Researcher: The target is a bacterial DNA polymerase beta domain protein region, and the site mixes exposed hydrophobic side chains with many acidic ones. How can a nanobody cover the greasy patches without stripping water from carboxylates and leaving them unpartnered?

The target sequence is: MLDLSPTEQAEIREILARILPEKTEAWVFGSRATSRARRFSDLDLLIRADAPLSFGMLAELEEAFSESDLPFRVDVVDAHRISDEFRAHITAELQHFPVNAGGR

The starting nanobody is: QLQLVESGGGLVQPGGSLRLSCEASGFAVSDYTIYWYRQAPGKQRELVAFINRFGIINYADSVKGRFTISRDNAKNTVYLQMNSLRPEDTAIYYCAKFGFEGGRTRRYWGKGTPVTVSS

This is the structural model for those sequences.
Amino acid sequence: MLDLSPTEQAEIREILARILPEKTEAWVFGSRATSRARRFSDLDLLIRADAPLSFGMLAELEEAFSESDLPFRVDVVDAHRISDEFRAHITAELQHFPVNAGGR
Amino acid sequence: QLQLVESGGGLVQPGGSLRLSCEASGFAVSDYTIYWYRQAPGKQRELVAFINRFGIINYADSVKGRFTISRDNAKNTVYLQMNSLRPEDTAIYYCAKFGFEGGRTRRYWGKGTPVTVSS
């Protein structure tokens, strides 16, 4: 269960779909995935595309989220760039976040 | 109340090194993503590197291999070690984080620390 309003989820999806490649998958972890979020708690997103996200893509995401109407900071973490230890640490709390990638 | 203070800038010859510091007060650096930006004369401010609260680090291609970001939680400080400096690295360097104000996210910036790479 995600600690995000429907309006917040829609804005996040729009940003991800506009910037990220097709077939990108996303998950929420951290406080908003475990019902421990506070009013301004960060949203932690784990993102996996076919290849590691470029720095340019990460910079575009950061700019888009900073200019959004979201009431919290969005951290984007590239699944290709985390250690096995970090992945194991967050795996149990991951909650899928549907991204509107193109066709099937 | 919340502050970021950059230091360590200066004049250095090409090929030289500098270590920039970003000391935080009013919050713990380990709780936020800390960004390094730079702004060269006549150019837009550009993102150079960042370290998130999980210790995951990203660098712009233009500095990868030459710059290293690190964090000392006990000193509440994030560092940018800059090696093999080039004239193109000349800029005012800023550290930043996001916070929440007026129902929206906002960037919090330091005052900046100037770096000049010149012979």

Modeller: That depends on which side chain faces each patch. Every structure here, like every gain, loss or tie, is a computational estimate rather than a measurement. Each design is compared with the parent sequence, meaning the best one so far.

Researcher: What does F54L do in the binder's CDR2?

Modeller: It comes out behind in the prediction. F54 rests against target F29, D44 and F86. Leucine is still hydrophobic, but probably cannot cover that patch as a broad, flat ring does. The variant has no reliable placement on the target, so its own contacts are unknown.

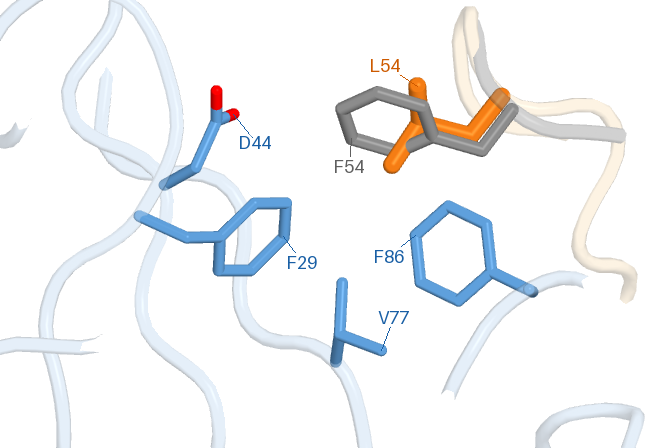
The F54L swap, with the old side chain gray, the new one orange, and target F29, D44, V77 and F86 blue. Here and below, any dashes link polar atoms that lie close in one sampled model; some don't hold up in repeat predictions, and the text doesn't count them.

Researcher: And R53N together with N58W, both in CDR2?

Modeller: That design is predicted to bind far more weakly. R53 forms salt bridges with target D42, D44 and D75, while binder N58 lies against target F55 and L58. Asparagine removes the charge facing the acids, and tryptophan may crowd its surroundings. No dependable complex emerges, and neither swap can be blamed alone.

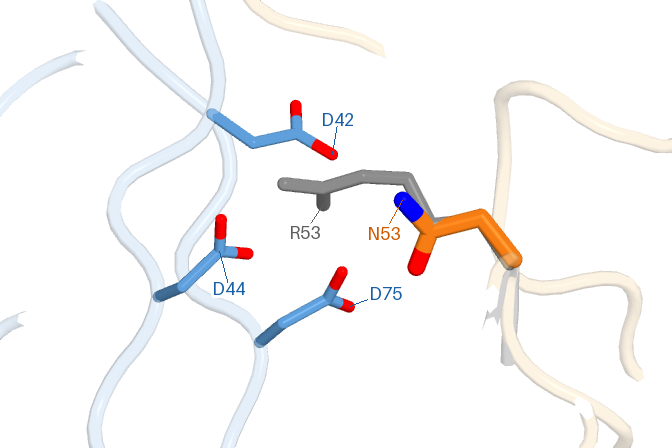
R53N laid onto the parent's pose, beside target D42, D44 and D75.

Researcher: How about D31Y in CDR1 with R107D in CDR3?

Modeller: The pair falls far behind in the prediction. D31 only grazes target D42, whereas R107 makes a salt bridge to target E62 and a hydrogen bond to target S66. An aspartate facing that acidic helix is a plausible source of repulsion, but the new arrangement is uncertain and the tyrosine could also matter.

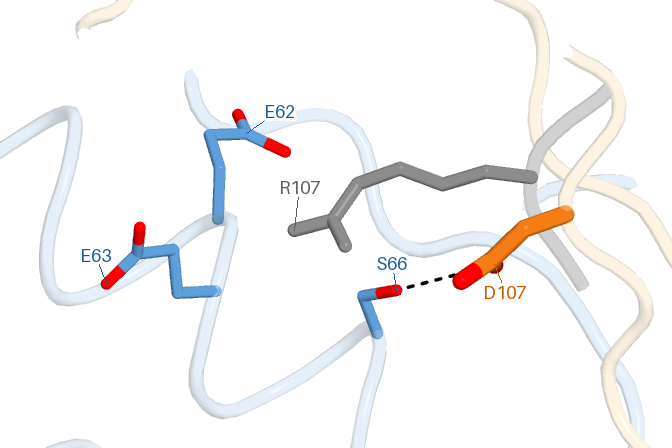
R107D with target E62, E63 and S66.

Researcher: What if the only swap is R107Q?

Modeller: Predicted binding is much weaker. Glutamine can still form hydrogen bonds, but it is shorter than arginine and cannot make the salt bridge to target E62. There is no trustworthy pose to inspect, though the result suggests that losing arginine's charge or reach is costly even without adding an acid.

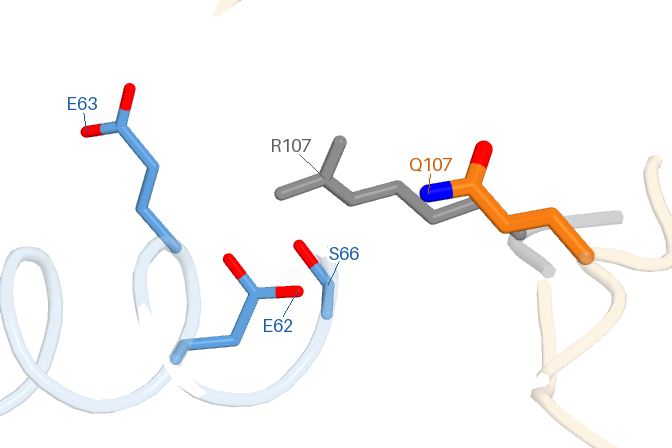
R107Q beside target E62, E63 and S66.

Researcher: Elsewhere in CDR3, what happens with R104K?

Modeller: It comes out level in the prediction and is not kept. Arginine donates a hydrogen bond to the backbone of target E67, while lysine instead pairs with the charge of target D69. One polar contact seems to compensate for the other.

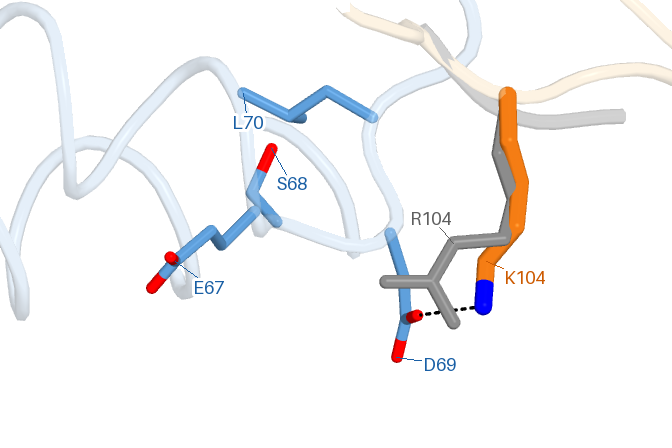
R104K alongside target E67, S68, D69 and L70.

Researcher: How does F50W fare in CDR2?

Modeller: It is predicted to bind far more weakly. F50 sits against the target's helical F55 and L58. Tryptophan's larger double ring may not fit the same space, although the variant is not placed firmly enough to show a clash.

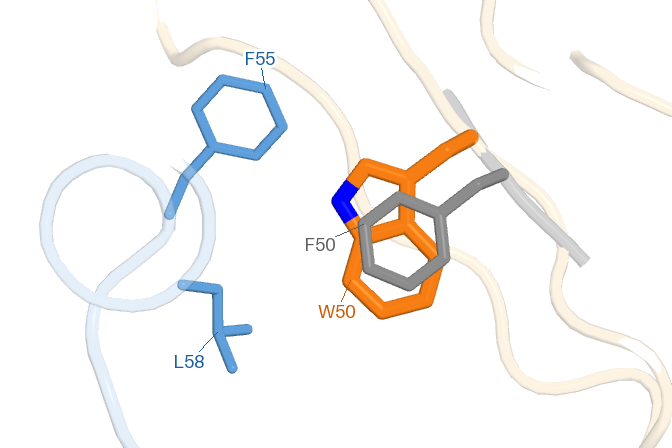
F50W with target F55 and L58.

Researcher: What about R107T?

Modeller: This design lands far behind in the prediction, with no settled binding geometry. Threonine is short and neutral, so it is unlikely to replace arginine's links to target E62 and S66. All three replacements at this position fit a preference for a long, positive side chain in this parent sequence.

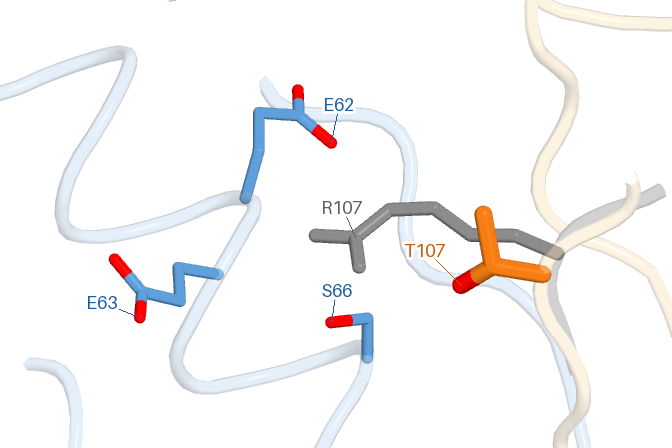
R107T near target E62, E63 and S66.

Researcher: Suppose D31G is combined with T105E in CDR3.

Modeller: Together they are predicted to bind more weakly. T105 hydrogen-bonds to the backbone of target S66 and leans on target F72. Glutamate brings length and negative charge to an already acidic region, while glycine may loosen CDR1. The new contacts are unresolved, and the two effects cannot be separated.

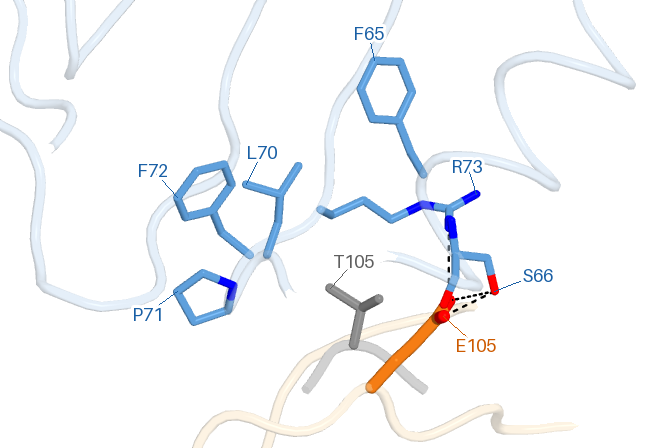
T105E among target F65, S66, L70, P71, F72 and R73.

Researcher: What does R53K do in CDR2?

Modeller: It comes out ahead in the prediction and becomes the parent sequence. Lysine keeps the salt bridges to target D42, D44 and D75. Elsewhere, binder Y32 gains contact with target R73, binder F54 reaches target V77, and binder T105 trades its hydrogen bond to the backbone of target S66 for packing. The compact ammonium group may suit the acid cluster better and let neighbouring residues settle.

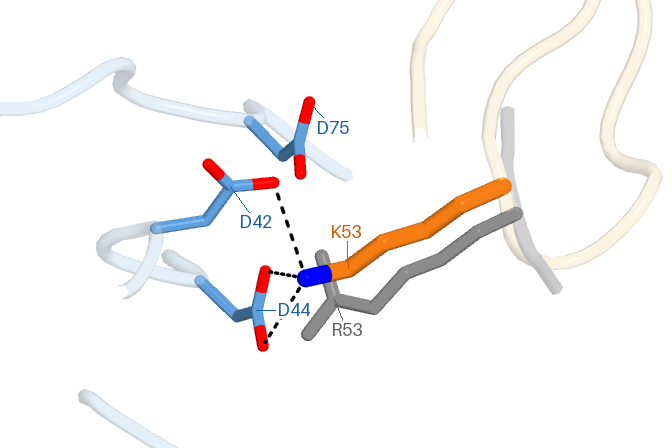
R53K with target D42, D44 and D75.

Researcher: And F100I in CDR3?

Modeller: That design is predicted to bind more tightly, so I100 is carried forward with K53. Phenylalanine touches target F40 and P71, and isoleucine keeps both while adding target F72. Binder T105 also regains its hydrogen bond to the backbone of target S66. A branched aliphatic shape appears to fit these loops better than a ring.

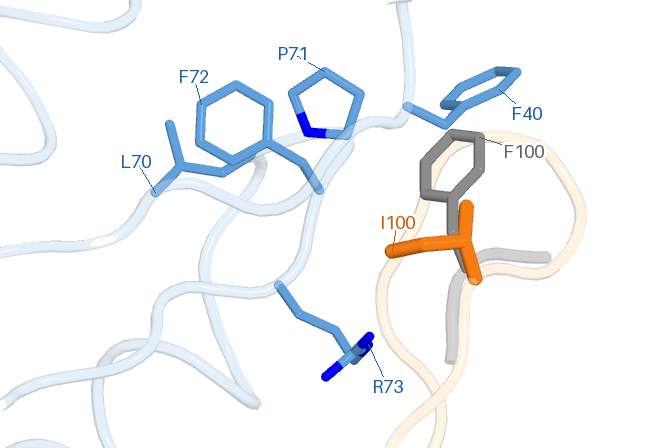
F100I among target F40, L70, P71, F72 and R73.

Researcher: What comes of D31Q in CDR1 with F98H in CDR3?

Modeller: The prediction puts the pair ahead, and both swaps join the parent sequence. Position 31 has a backbone hydrogen bond to target R73 before and after. F98 lies against target S66 and R73, and histidine keeps those contacts while also touching and hydrogen-bonding to target E62. A polar side chain plausibly suits this polar patch, but removing the charge at 31 may contribute too.

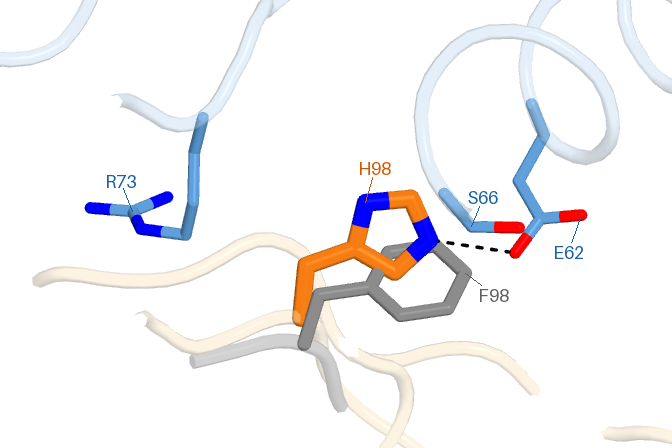
F98H beside target E62, S66 and R73.

Researcher: What if that histidine changes again, as H98D?

Modeller: Predicted binding is tighter, and D98 is kept. Aspartate gives up the contacts with target E62, stays against target S66 and R73, and hydrogen-bonds to that serine. Binder F50 gains packing with target E62, as does binder K53 with target D75. Meanwhile binder N58 leaves target L58, and binder R107 loses a salt bridge that the parent makes to target E63. The positive charge of target R73 may help accommodate an acid here, although no salt bridge between them is modelled.

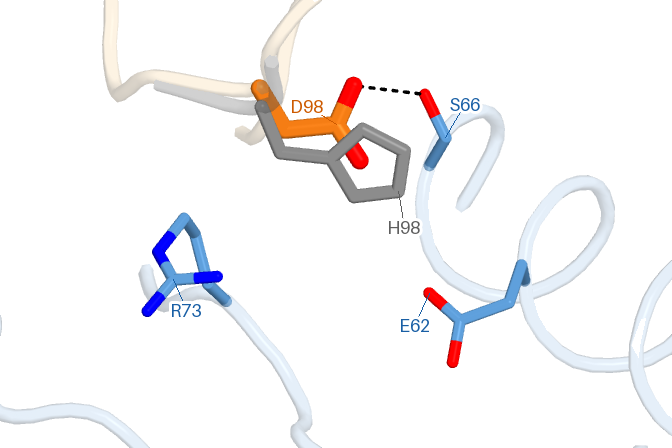
H98D with target E62, S66 and R73.

Researcher: How does Y59F in CDR2 compare?

Modeller: The prediction is essentially unchanged, so Y59 stays. Either ring only brushes target F55, which suggests that the hydroxyl does little at the interface.

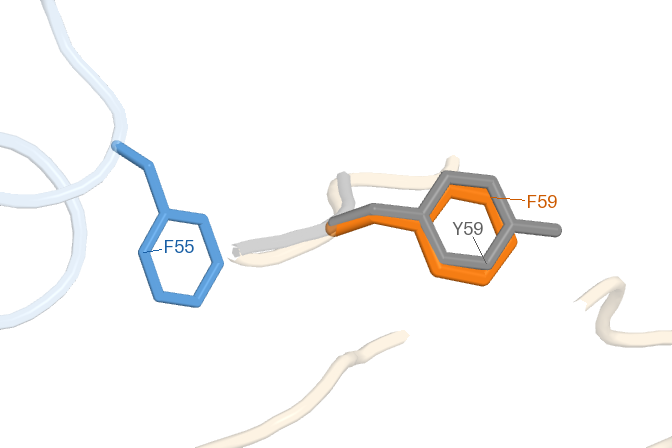
Y59F near target F55.

Researcher: And T105N in CDR3?

Modeller: It roughly ties with the parent sequence in the prediction and is not adopted. Both residues hydrogen-bond to the backbone of target F65, rest on target F72 and pair backbone to backbone with target L70. Asparagine loses the contacts with target S66 but picks up target R73, apparently an even trade.

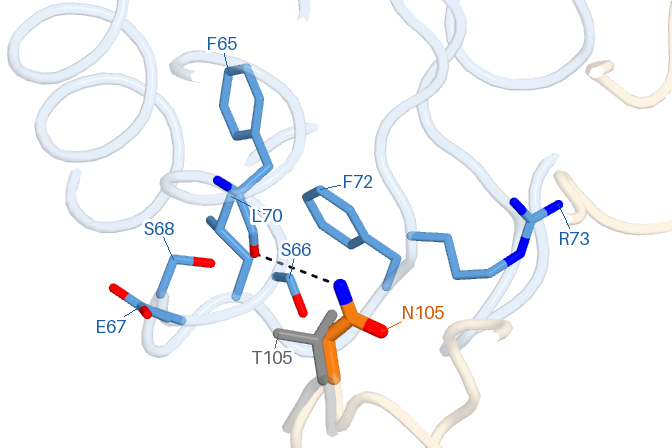
T105N among target F65, S66, E67, S68, L70, F72 and R73.

Researcher: What about G103K in the same loop?

Modeller: Predicted binding stays about the same, and glycine remains. G103 skims target F40, D69, L70 and P71. Lysine makes fuller contact with target F40 but brings its charge near target R39, so repulsion may cancel the added packing.

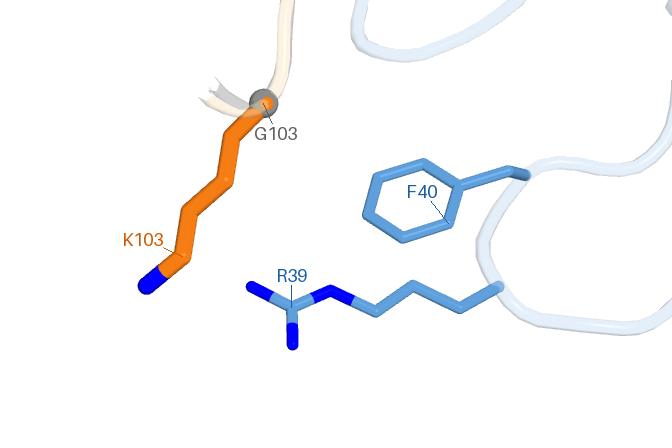
G103K beside target R39 and F40.

Researcher: What happens with F50K and F54Y together in CDR2?

Modeller: They come out behind in the prediction, and neither is kept. At 50, lysine forms a salt bridge with target E62 and touches target L58, but loses the ring's contact with target F55. At 54, tyrosine adds a hydrogen bond to target D44 and loses target V77. Binder I56, N58 and R104 gain some packing, while binder K53 loses its packing on target D75 and binder N58 its hydrogen bond to target R81. The new polar bonds may not repay the cost of burying polar groups, though neither swap is tested alone.

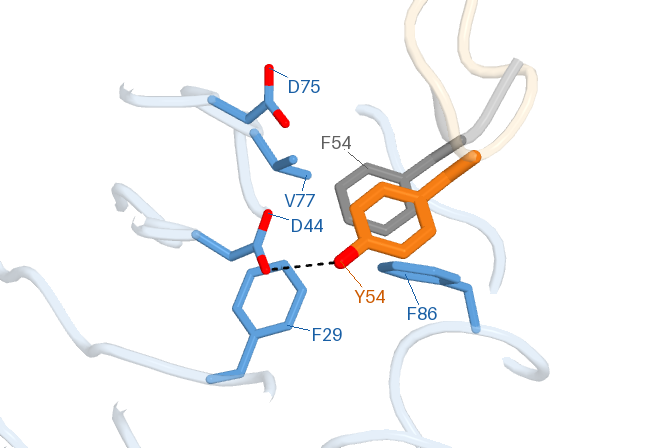
F54Y with target F29, D44, D75, V77 and F86.

Researcher: Which design is best overall?

Modeller: The one carrying D31Q, R53K, F98D and F100I relative to the start. It comes out far ahead of the starting nanobody in the prediction, with a confidently modelled interface.

Its sequence is: QLQLVESGGGLVQPGGSLRLSCEASGFAVSQYTIYWYRQAPGKQRELVAFINKFGIINYADSVKGRFTISRDNAKNTVYLQMNSLRPEDTAIYYCAKDGIEGGRTRRYWGKGTPVTVSS

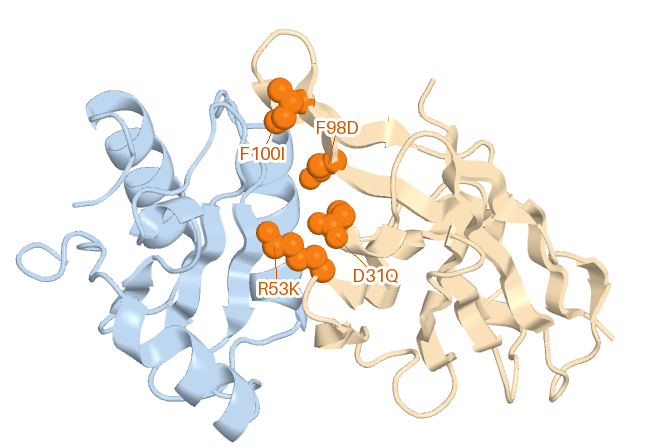
The whole final complex, with the target pale blue, the binder pale orange, and side chains that differ from the start as orange spheres.

Researcher: So what does this target want from a binder?

Modeller: In CDR2, the predictions favor a positive charge at 53, lysine over arginine, facing target D42, D44 and D75. They favor phenylalanine on either side, with binder F50 against target F55 and E62, and binder F54 against target F29, V77 and F86.

In CDR3, they favor a small polar residue at 98 beside target S66 and R73, with aspartate the best of those tried, and isoleucine at 100 against target F40, P71 and F72. Threonine or asparagine at 105 supplies hydrogen bonds to the target backbone. Arginine is favored at 107, although in the final complex it retains only its hydrogen bond to target S66, so salt bridges may not fully explain its value. Binder positions 59, 103 and 104 tolerate the swaps tried.

The predictions argue against tryptophan at 50, leucine at 54, and glutamine or threonine at 107. Less directly, because the evidence comes from paired swaps, they also discourage removing the charge at 53, placing acids at 105 or 107, and making the two CDR2 phenylalanines more polar.